The target was the nucleoid occlusion factor SlmA from Actinobacillus pleuropneumoniae serotype 7.

Target sequence: MIQPTVKMPKKSVKERQQQVLEVLIGLLNSEDGMQRVTTERLAKAVGVSEGALYRYFPSKTKMFEALIERIEQTLTGYINASKRKENTTASTVKAILYTVIEFARKNPGVTRILTGHALMFEDDQLKARVAKFFDGLEFQFANILQMSKLREGKTFEDERALAGYLVNFCEGQFLRLVRSNFSYNQHQHFEKQWALIKPLFE

Starting minibinder sequence: FLDRIAREYRELARGLTPEDQAVVDRILDNFRAARVSQGVDPAIDDPEGGDYSEATRIDMLENAAQLLALIEAKLRARQ

Folding the sequences together gives this model.
């Protein structure tokens, strides 16, 4: 005689990994986020032992790599939404610049990772991973510029150089945010800075 | 996947002007070069079968869809 019980599904390892990263982002983005996030603090915030954290991520380096990938996935989603929504190369570039910079402003811990400030004591491979993140952003800008001929008949003298300029613009904004402890008023400056470069995309 | 769309999109683009064909070629070369530098194997046909991030998979599929839509729009405009 068997009395079956209906049990709620347990979270998969992947779901637990995502939960840990969400908590880590929250700690890094909090006003206390400049302080080190220890594995003990993270484990407490997640509600697990430190030993359980290592079951989900075998090292702090792997945890940061997964976090950078999640940041990349989030920004990729925003970029693709802008590409679908905007009808011109100029408006697409503007929307992406604004979105990327606003994401950085709203996520201080993320921005400190992307500028390297949060990676000072971490394995050098994480700096290389951030470099690949920005290479991906440059690719997206270059792609938009190259497709402009097909979309609207507009060509550029050097799409890769202009894409690199746009990445440098984003990185400069990130550095301004971090150095000012996020007091820099990016909204006050963005429209004027865009107006100066807008003719390059028209 | 990347090798397959490169072959298919170049064939489709033969209906475009030589200038636009060169643009498609350059875009496809950029797709391939950028993803190979990120560790994507361009010969793996199933975009879900490769060992790369979810972000890379989504972006790869979105870029292919966008280029196809532009090629098709240009072909329609020539008719």
């Amino acid at each position: 005689m068997i009395q079956p019980t209906v049990k709620m599904p347990k979270k998969s390892v992947k779901e637990r990994q995502q939960q840990v990263l969400e908590v880590l982002i929250g700690l890094l983005n909090s006003e206390d986020g400049m302080q080190r996030v220890t594995t003990e603090r993270l484990a407490k915030a997640v509600g697990v032992s430190e030993g359980a954290l290592y079951r989900y991520f075998p090292s702090k380096t792997k945890m940061f790599e997964a976090l950078i990938e999640r940041i990349e996935q989030t920004l990729t989603g925003y970029i693709n939404a802008s590409k679908r929504k905007e009808n011109t190369t100029a408006s697409t570039v503007k929307a992406i610049l604004y979105t990327v910079i606003e994401f950085a402003r709203k996520n201080p811990g993320v921005t400190r990772i992307l500028t390297g400030h949060a990676l000072m004591f971490e394995d050098d491979q994480l700096k290389a991973r951030v470099a690949k993140f920005f290479d991906g952003l440059e690719f997206q800008f270059a792609n938009i510029l190259q497709m402009s001929k097909l979309r609207e008949g507009k060509t550029f003298e050097d799409e890769r150089a202009l894409a690199g300029y746009l990445v440098n613009f984003c990185e400069g904004q990130f550095l301004r945010l971090v150095r000012s402890n996020f007091s820099y008023n990016q909204h006050q400056h963005f429209e004027k800075q865009w107006a100066l470069i807008k003719p390059l995309f028209e | 996947f990347l090798d397959r769309i490169a072959r298919e999109y170049r064939e489709l683009a033969r209906g475009l002007t030589p200038e636009d064909q060169a643009v498609v070629d350059r875009i496809l070369d950029n797709f391939r070069a950028a993803r190979v530098s990120q560790g994507v194997d361009p010969a793996i046909d199933d975009p879900e079968g490769g060992d790369y991030s979810e972000a890379t998979r989504i972006d790869m599929l979105e870029n292919a869809a966008q280029l196809l839509a532009l090629i098709e729009a240009k072909l329609r405009a020539r008719q």

All structures and effects described here were computed, and none was confirmed by experiment.

The first design changed binder Arg26 to Asn and Ile27 to Lys, and predicted affinity was far lower. On the binder's second helix, Arg26 had formed a salt bridge with target Glu159, while Ile27 had rested against target Gln146 and Met147. The variant could not be placed reliably on the target, so its contacts were unknown. Losing the charge pair or putting a charge on a nonpolar patch could each have been costly. The starting sequence remained the template, the best design so far and the basis for further swaps.

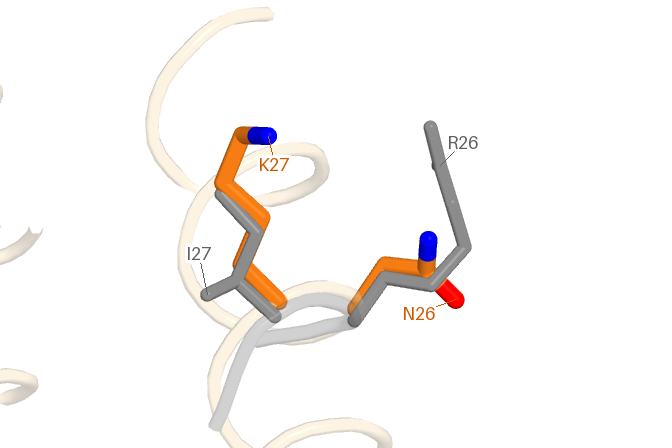
Ile27 to Lys and Arg26 to Asn, with the old binder laid onto the new pose; old side chains are gray, new ones orange, and target residues, where drawn, blue. Dashes in these pictures mark polar contacts in a single prediction; the discussion ignores those that don't recur across predictions.

Swapping Asp20 to Ala and Asn30 to Ser was computed to be strongly unfavorable. Ala20 gave up a salt bridge with target Lys149 and only grazed target Leu150. Ser30 hydrogen-bonded to target Asn143 and Gln146 but lacked the asparagine's contacts with target Phe139 and Arg160. Either shortened side chain could have been responsible.

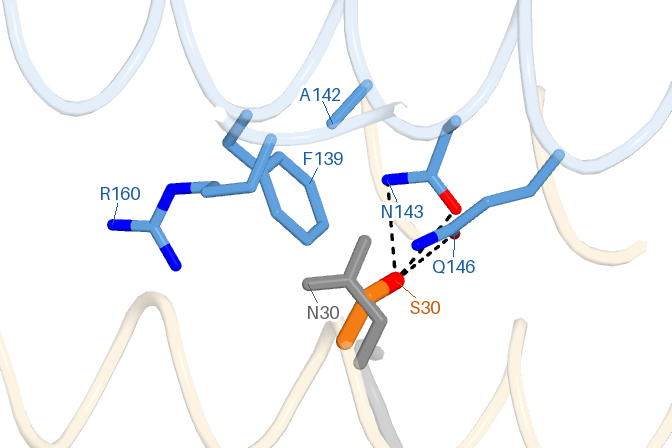
Asn30 to Ser, with target Phe139, Asn143, Gln146 and Arg160.

Predicted affinity was higher with Arg26 to Lys and Ile58 to Asp, and this design became the template. Lys26 preserved the salt bridge with target Glu159. On the binder's third helix, Ile58 had made no lasting contact, whereas Asp58 hydrogen-bonded to target Gln73. That new polar contact was a plausible source of the gain, although the swaps were not separated.

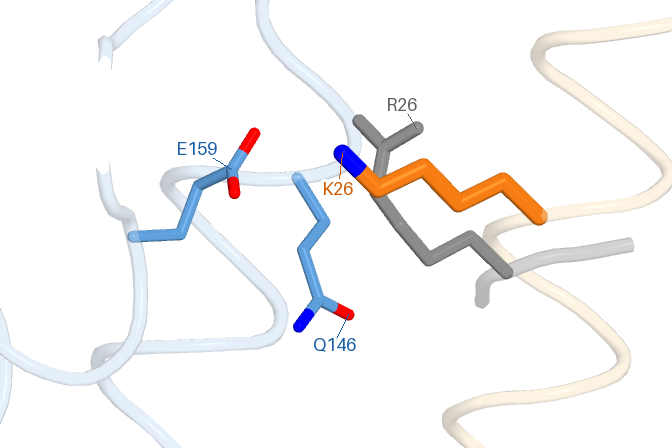
Arg26 to Lys, with target Gln146 and Glu159.

A design combining Val24 to Tyr with Gln38 to Leu had much lower predicted affinity. Val24 had touched target Leu150, but the larger tyrosine found no stable partner. Gln38 had lain against target Phe139, while Leu38 only brushed target Lys132 and Gly136. Both positions lost packing despite their added nonpolar surface.

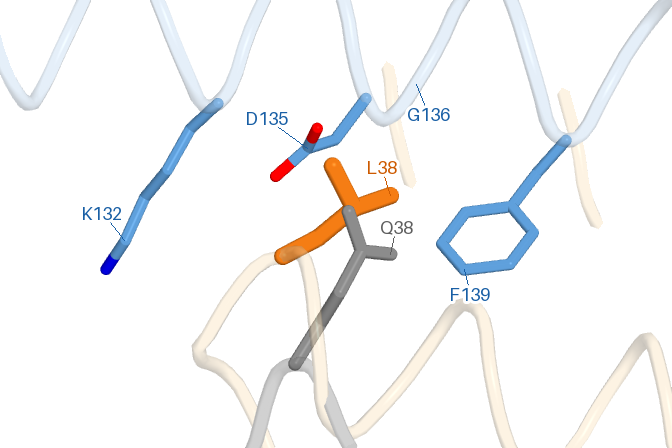
Gln38 to Leu, with target Lys132, Asp135, Gly136 and Phe139.

Ala34 to Tyr together with Asp59 to Ser was computed to be slightly favorable, and both swaps were carried forward. Tyr34 kept the alanine's contact with target Phe139 and extended to target Gly136, where the absence of a side chain may leave room for a ring. Ser59 traded a salt bridge with target Lys83 for a hydrogen bond to target Gln140.

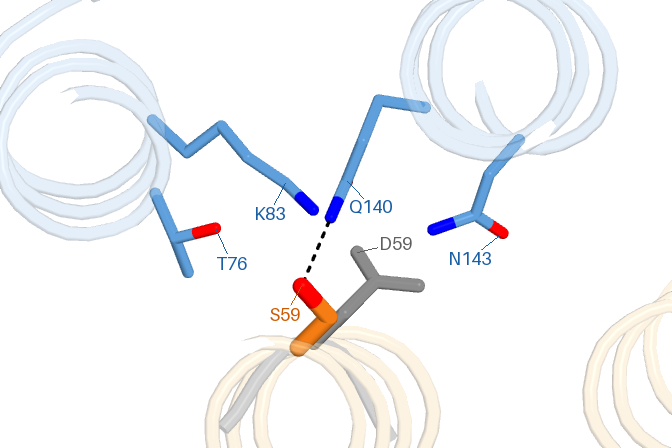
Asp59 to Ser, with target Thr76, Lys83, Gln140 and Asn143.

The next design carried Phe31 to Thr, Gln38 to His and Asp58 to Leu, and its predicted affinity was lower. Thr31 still met target Phe139 but no longer reached target Met147. His38 lost the glutamine's hydrogen bond to the backbone of target Lys132, and Leu58 could not replace the bond to target Gln73. Any of these losses may have contributed.

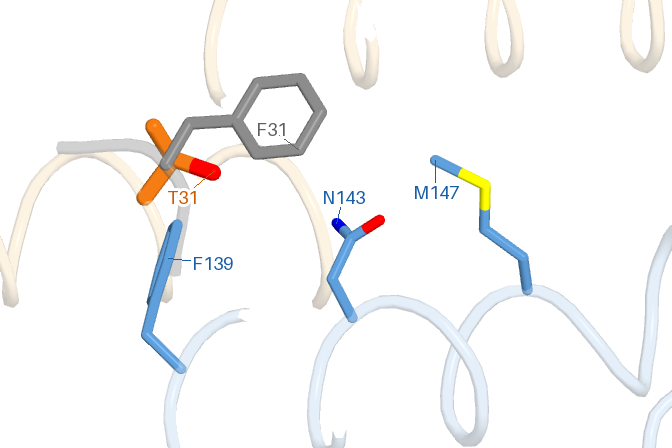
Phe31 to Thr, with target Phe139, Asn143 and Met147.

Changing Ser59 to Asp and Glu62 to Met was computed to be unfavorable. Asp59 maintained the hydrogen bond to target Gln140. Met62 stayed against target Asn80 but, being uncharged, forfeited the glutamate's salt bridge with target Arg84. This was the clearest chemical loss, though a cost from restoring Asp59 could not be excluded.

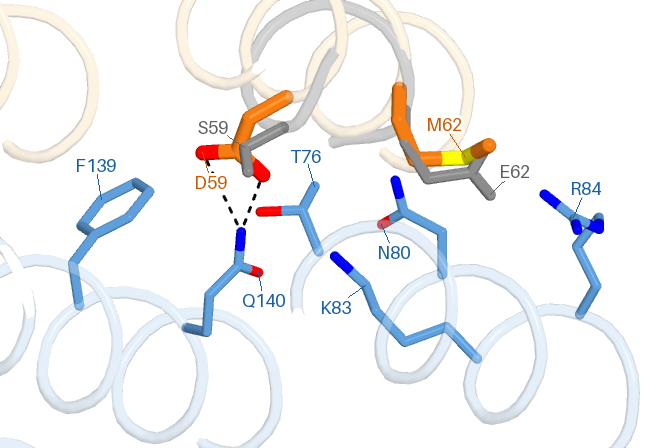
Glu62 to Met and Ser59 to Asp, with target Asn80, Lys83, Arg84 and Gln140.

With Val24 to Ile and Ser59 to Lys, predicted affinity was about the same, and the template was retained. Ile24 made fuller contact with target Leu150. Lys59 gave up the serine's hydrogen bond, stretched along target Thr76, Gly136, Phe139 and Gln140, and paired with target Glu72. Packing lost elsewhere, including that of binder Phe31 on target Met147, may have offset these additions.

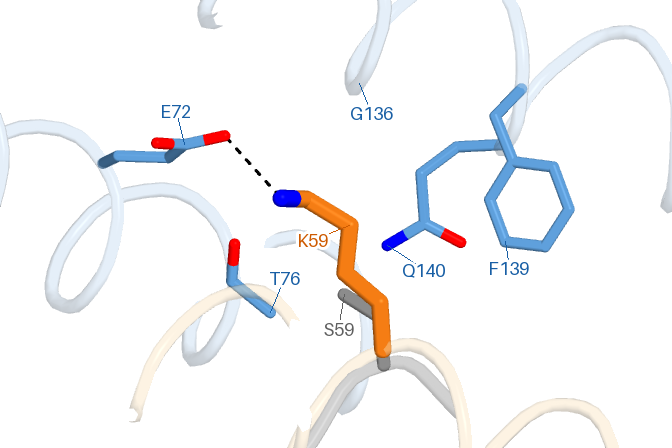
Ser59 to Lys, with target Glu72, Thr76, Gly136, Phe139 and Gln140.

Ala55 to Thr and Gln66 to Glu were jointly computed to be neutral and were not kept. Position 55 exchanged its contacts with target Gln73 for hydrogen bonds to target Glu69. Glu66 remained against target Met147 and added salt bridges with target Lys83 and Arg151. Such charge pairs may do little more than repay the cost of displacing water.

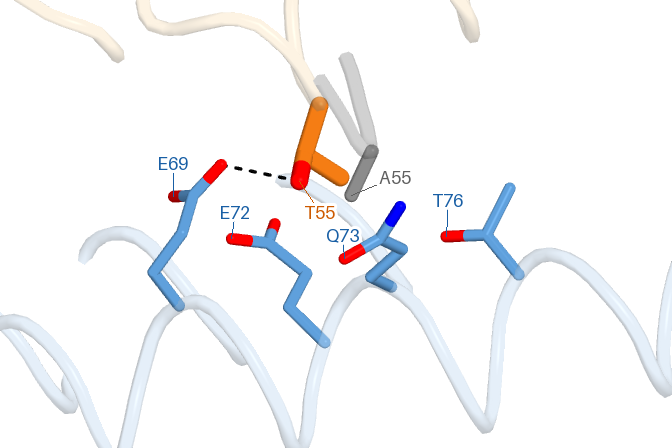
Ala55 to Thr, with target Glu69, Glu72, Gln73 and Thr76.

The single swap of Phe31 to Gln gave slightly higher predicted affinity and entered the template. The ring had lain against target Phe139 and Met147, whereas the amide hydrogen-bonded to target Asn143. Binder Ala33 and Ser37 now touched target Phe139, suggesting that neighboring residues could cover the aromatic surface while position 31 satisfied a polar partner.

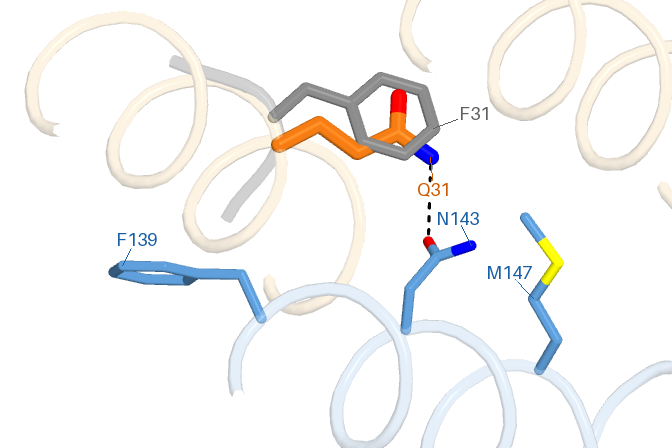
Phe31 to Gln, with target Phe139, Asn143 and Met147.

Asp58 to Ser left predicted affinity essentially unchanged, so the aspartate stayed. A hydrogen bond to target Asn80 replaced the one to target Gln73. The negative charge therefore appeared dispensable, with either small polar side chain able to find an amide on this target helix.

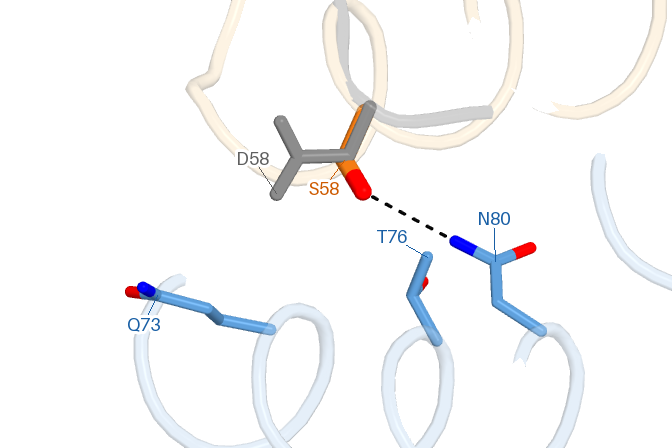
Asp58 to Ser, with target Gln73, Thr76 and Asn80.

A design with Asp25 to Ser, Lys26 to Arg and Gln38 to Met was computed to be favorable and became the template. Position 25 had no persistent target contact in either form, and Arg26 continued the salt bridge with target Glu159. Met38 leaned on target Lys132 without the glutamine's hydrogen bonds. Elsewhere, binder Val24 met target Leu150 and binder Gln31 met target Phe139, but the contacts did not clearly explain the gain.

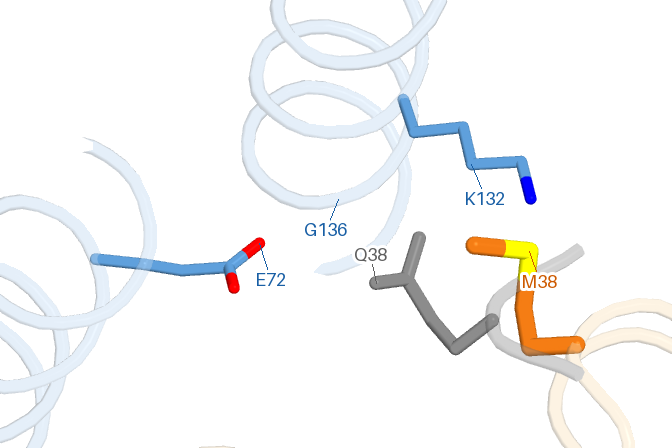
Gln38 to Met, with target Glu72, Lys132 and Gly136.

Swapping Glu19 to Ser and Val23 to Thr made no appreciable difference to predicted affinity, and neither was adopted. Ser19 replaced a salt bridge to target Lys149 with a hydrogen bond. Thr23, similar in shape to valine, still sat against target Lys149 and Leu150, which probably explained why its hydroxyl was tolerated.

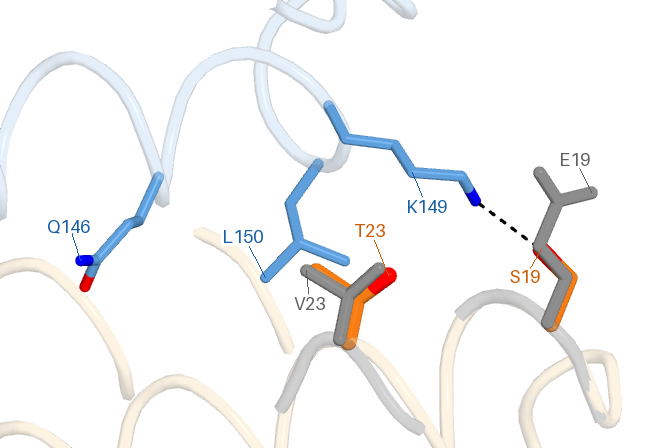
Val23 to Thr and Glu19 to Ser, with target Gln146, Lys149 and Leu150.

When Glu19 to Tyr, Tyr34 to Trp and Asn63 to Arg were combined, predicted affinity was far lower. Tyr19 touched target Lys149 without pairing with its charge, and binder Asp20 also lost its bridge to that lysine. Trp34 spread onto target Asp135 but lacked the tyrosine's hydrogen bond to the backbone of target Gly136. Arg63 abandoned a hydrogen bond to target Lys83 for contact with target Phe139 and Asn143, perhaps because a long, positive side chain was poorly suited beside that lysine.

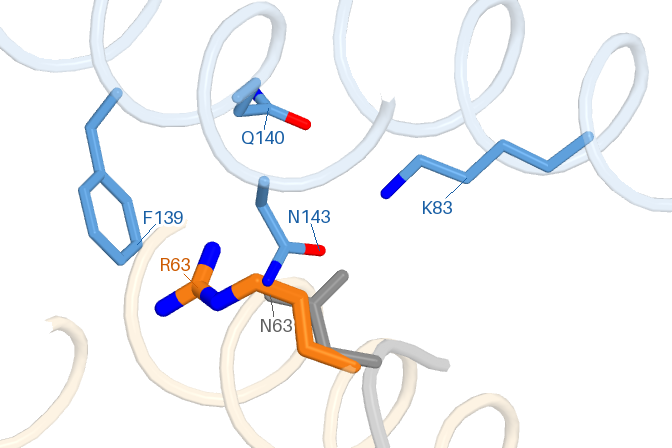
Asn63 to Arg, with target Lys83, Phe139, Gln140 and Asn143.

Glu19 to Tyr, this time with Arg26 to Lys and Ile27 to Val, was computed to be slightly unfavorable. Tyr19 again lost the salt bridge with target Lys149, while Lys26 held target Glu159 and the smaller Val27 still reached target Gln146 and Met147. The mild effect suggested that Tyr19 alone did not account for the preceding design's large drop.

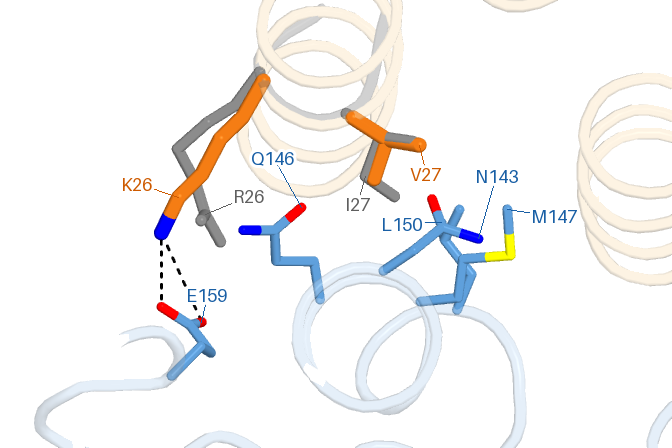
Ile27 to Val and Arg26 to Lys, with target Gln146, Met147, Leu150 and Glu159.

Tested alone, Arg26 to Lys was computed to be neutral, and the template kept arginine. Both residues formed the salt bridge with target Glu159, so either positive group seemed adequate. By inference, the earlier changes in designs that exchanged these residues came mainly from the accompanying swaps.

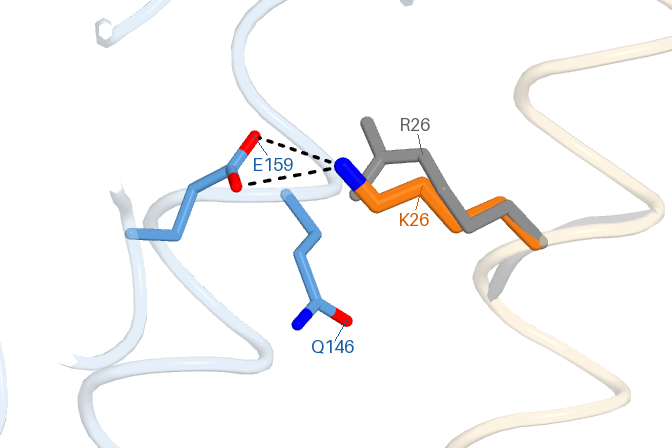
Arg26 to Lys, with target Gln146 and Glu159.

Ile27 to Thr paired with Tyr34 to Met produced much lower predicted affinity. Thr27 retained contact with target Met147 but not Gln146, and brought a hydroxyl to a previously nonpolar position. Met34 lay against target Phe139 and Gln140, with neither an aromatic ring nor the bond to the backbone of target Gly136. Poorer packing at either site was a plausible cause.

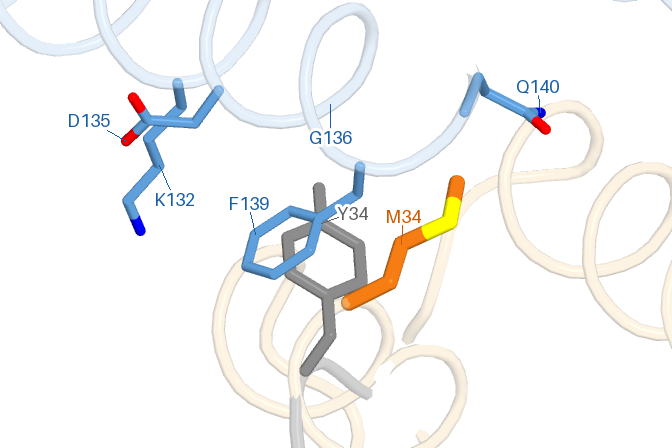
Tyr34 to Met, with target Asp135, Gly136, Phe139 and Gln140.

After Ala55 to Ser, predicted affinity stayed level, and the swap was not retained. Serine preserved the alanine's contacts with target Glu72 and Gln73 and also touched target Thr76. This polar patch appeared to accept either small side chain.

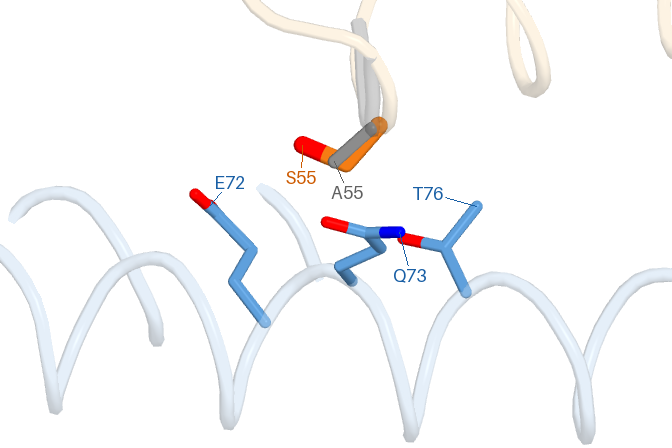
Ala55 to Ser, with target Glu72, Gln73 and Thr76.

The design bearing Met38 to Trp and Leu70 to Asp was computed to be highly unfavorable. Trp38 rested on target Lys132, as methionine had. Asp70 remained among target Met147, Leu150 and Arg151 and gained a salt bridge with the arginine. Placing a carboxylate against the nonpolar side chains probably cost more than that bridge returned, although the bulky tryptophan may have contributed.

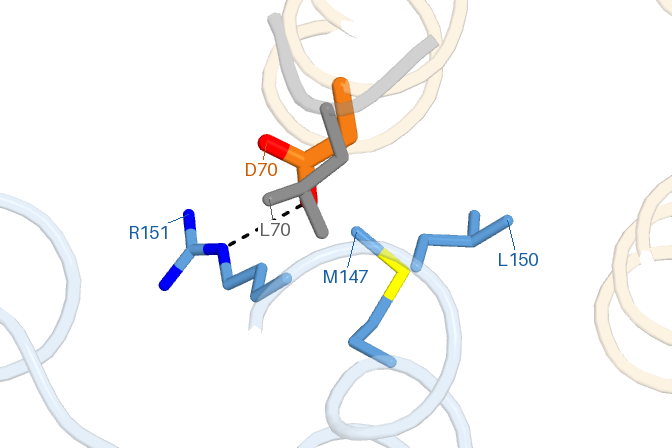
Leu70 to Asp, with target Met147, Leu150 and Arg151.

The best design overall carried Asp25 to Ser, Phe31 to Gln, Ala34 to Tyr, Gln38 to Met, Ile58 to Asp and Asp59 to Ser. Its predicted affinity was far higher than that of the starting binder, and its interface was modelled with confidence.

Final sequence: FLDRIAREYRELARGLTPEDQAVVSRILDNQRAYRVSMGVDPAIDDPEGGDYSEATRDSMLENAAQLLALIEAKLRARQ

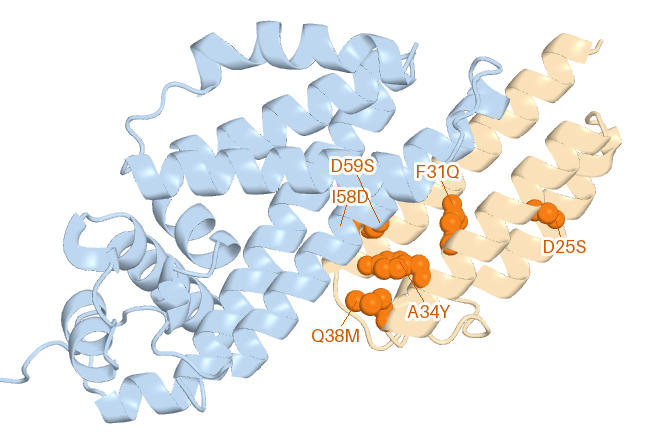
The whole final complex, with the target pale blue, the binder pale orange and side chains that differ from the start as orange spheres.

Overall, the predictions favored a binder that covered target Met147 and Leu150 with aliphatic side chains, notably Ile27 and Leu70, supported by Val23 and Val24. Around this patch they favored complementary charges: binder Asp20 for target Lys149, arginine or lysine at position 26 for target Glu159, and binder Glu62 for target Arg84. Near target Gly136 and Phe139, the preferred binder residues were Tyr34 and, by a slight margin, Gln31. Binder Asn30 and Asn63 supplied hydrogen bonds to target Gln146 and Lys83, respectively. A small polar residue suited position 58, while positions 19, 23, 55, 59 and 66 tolerated some variation without benefiting from extra contacts.

The predictions disfavored designs with charged or polar residues at binder positions 27 or 70, shortened side chains at 20 and 30, or no charge at 26 or 62. Designs that replaced Tyr34 or introduced Tyr24, Arg63, or leucine, histidine or tryptophan at 38 also fared poorly. Most of these swaps were made in combination, so the preferences at individual positions remained inferences.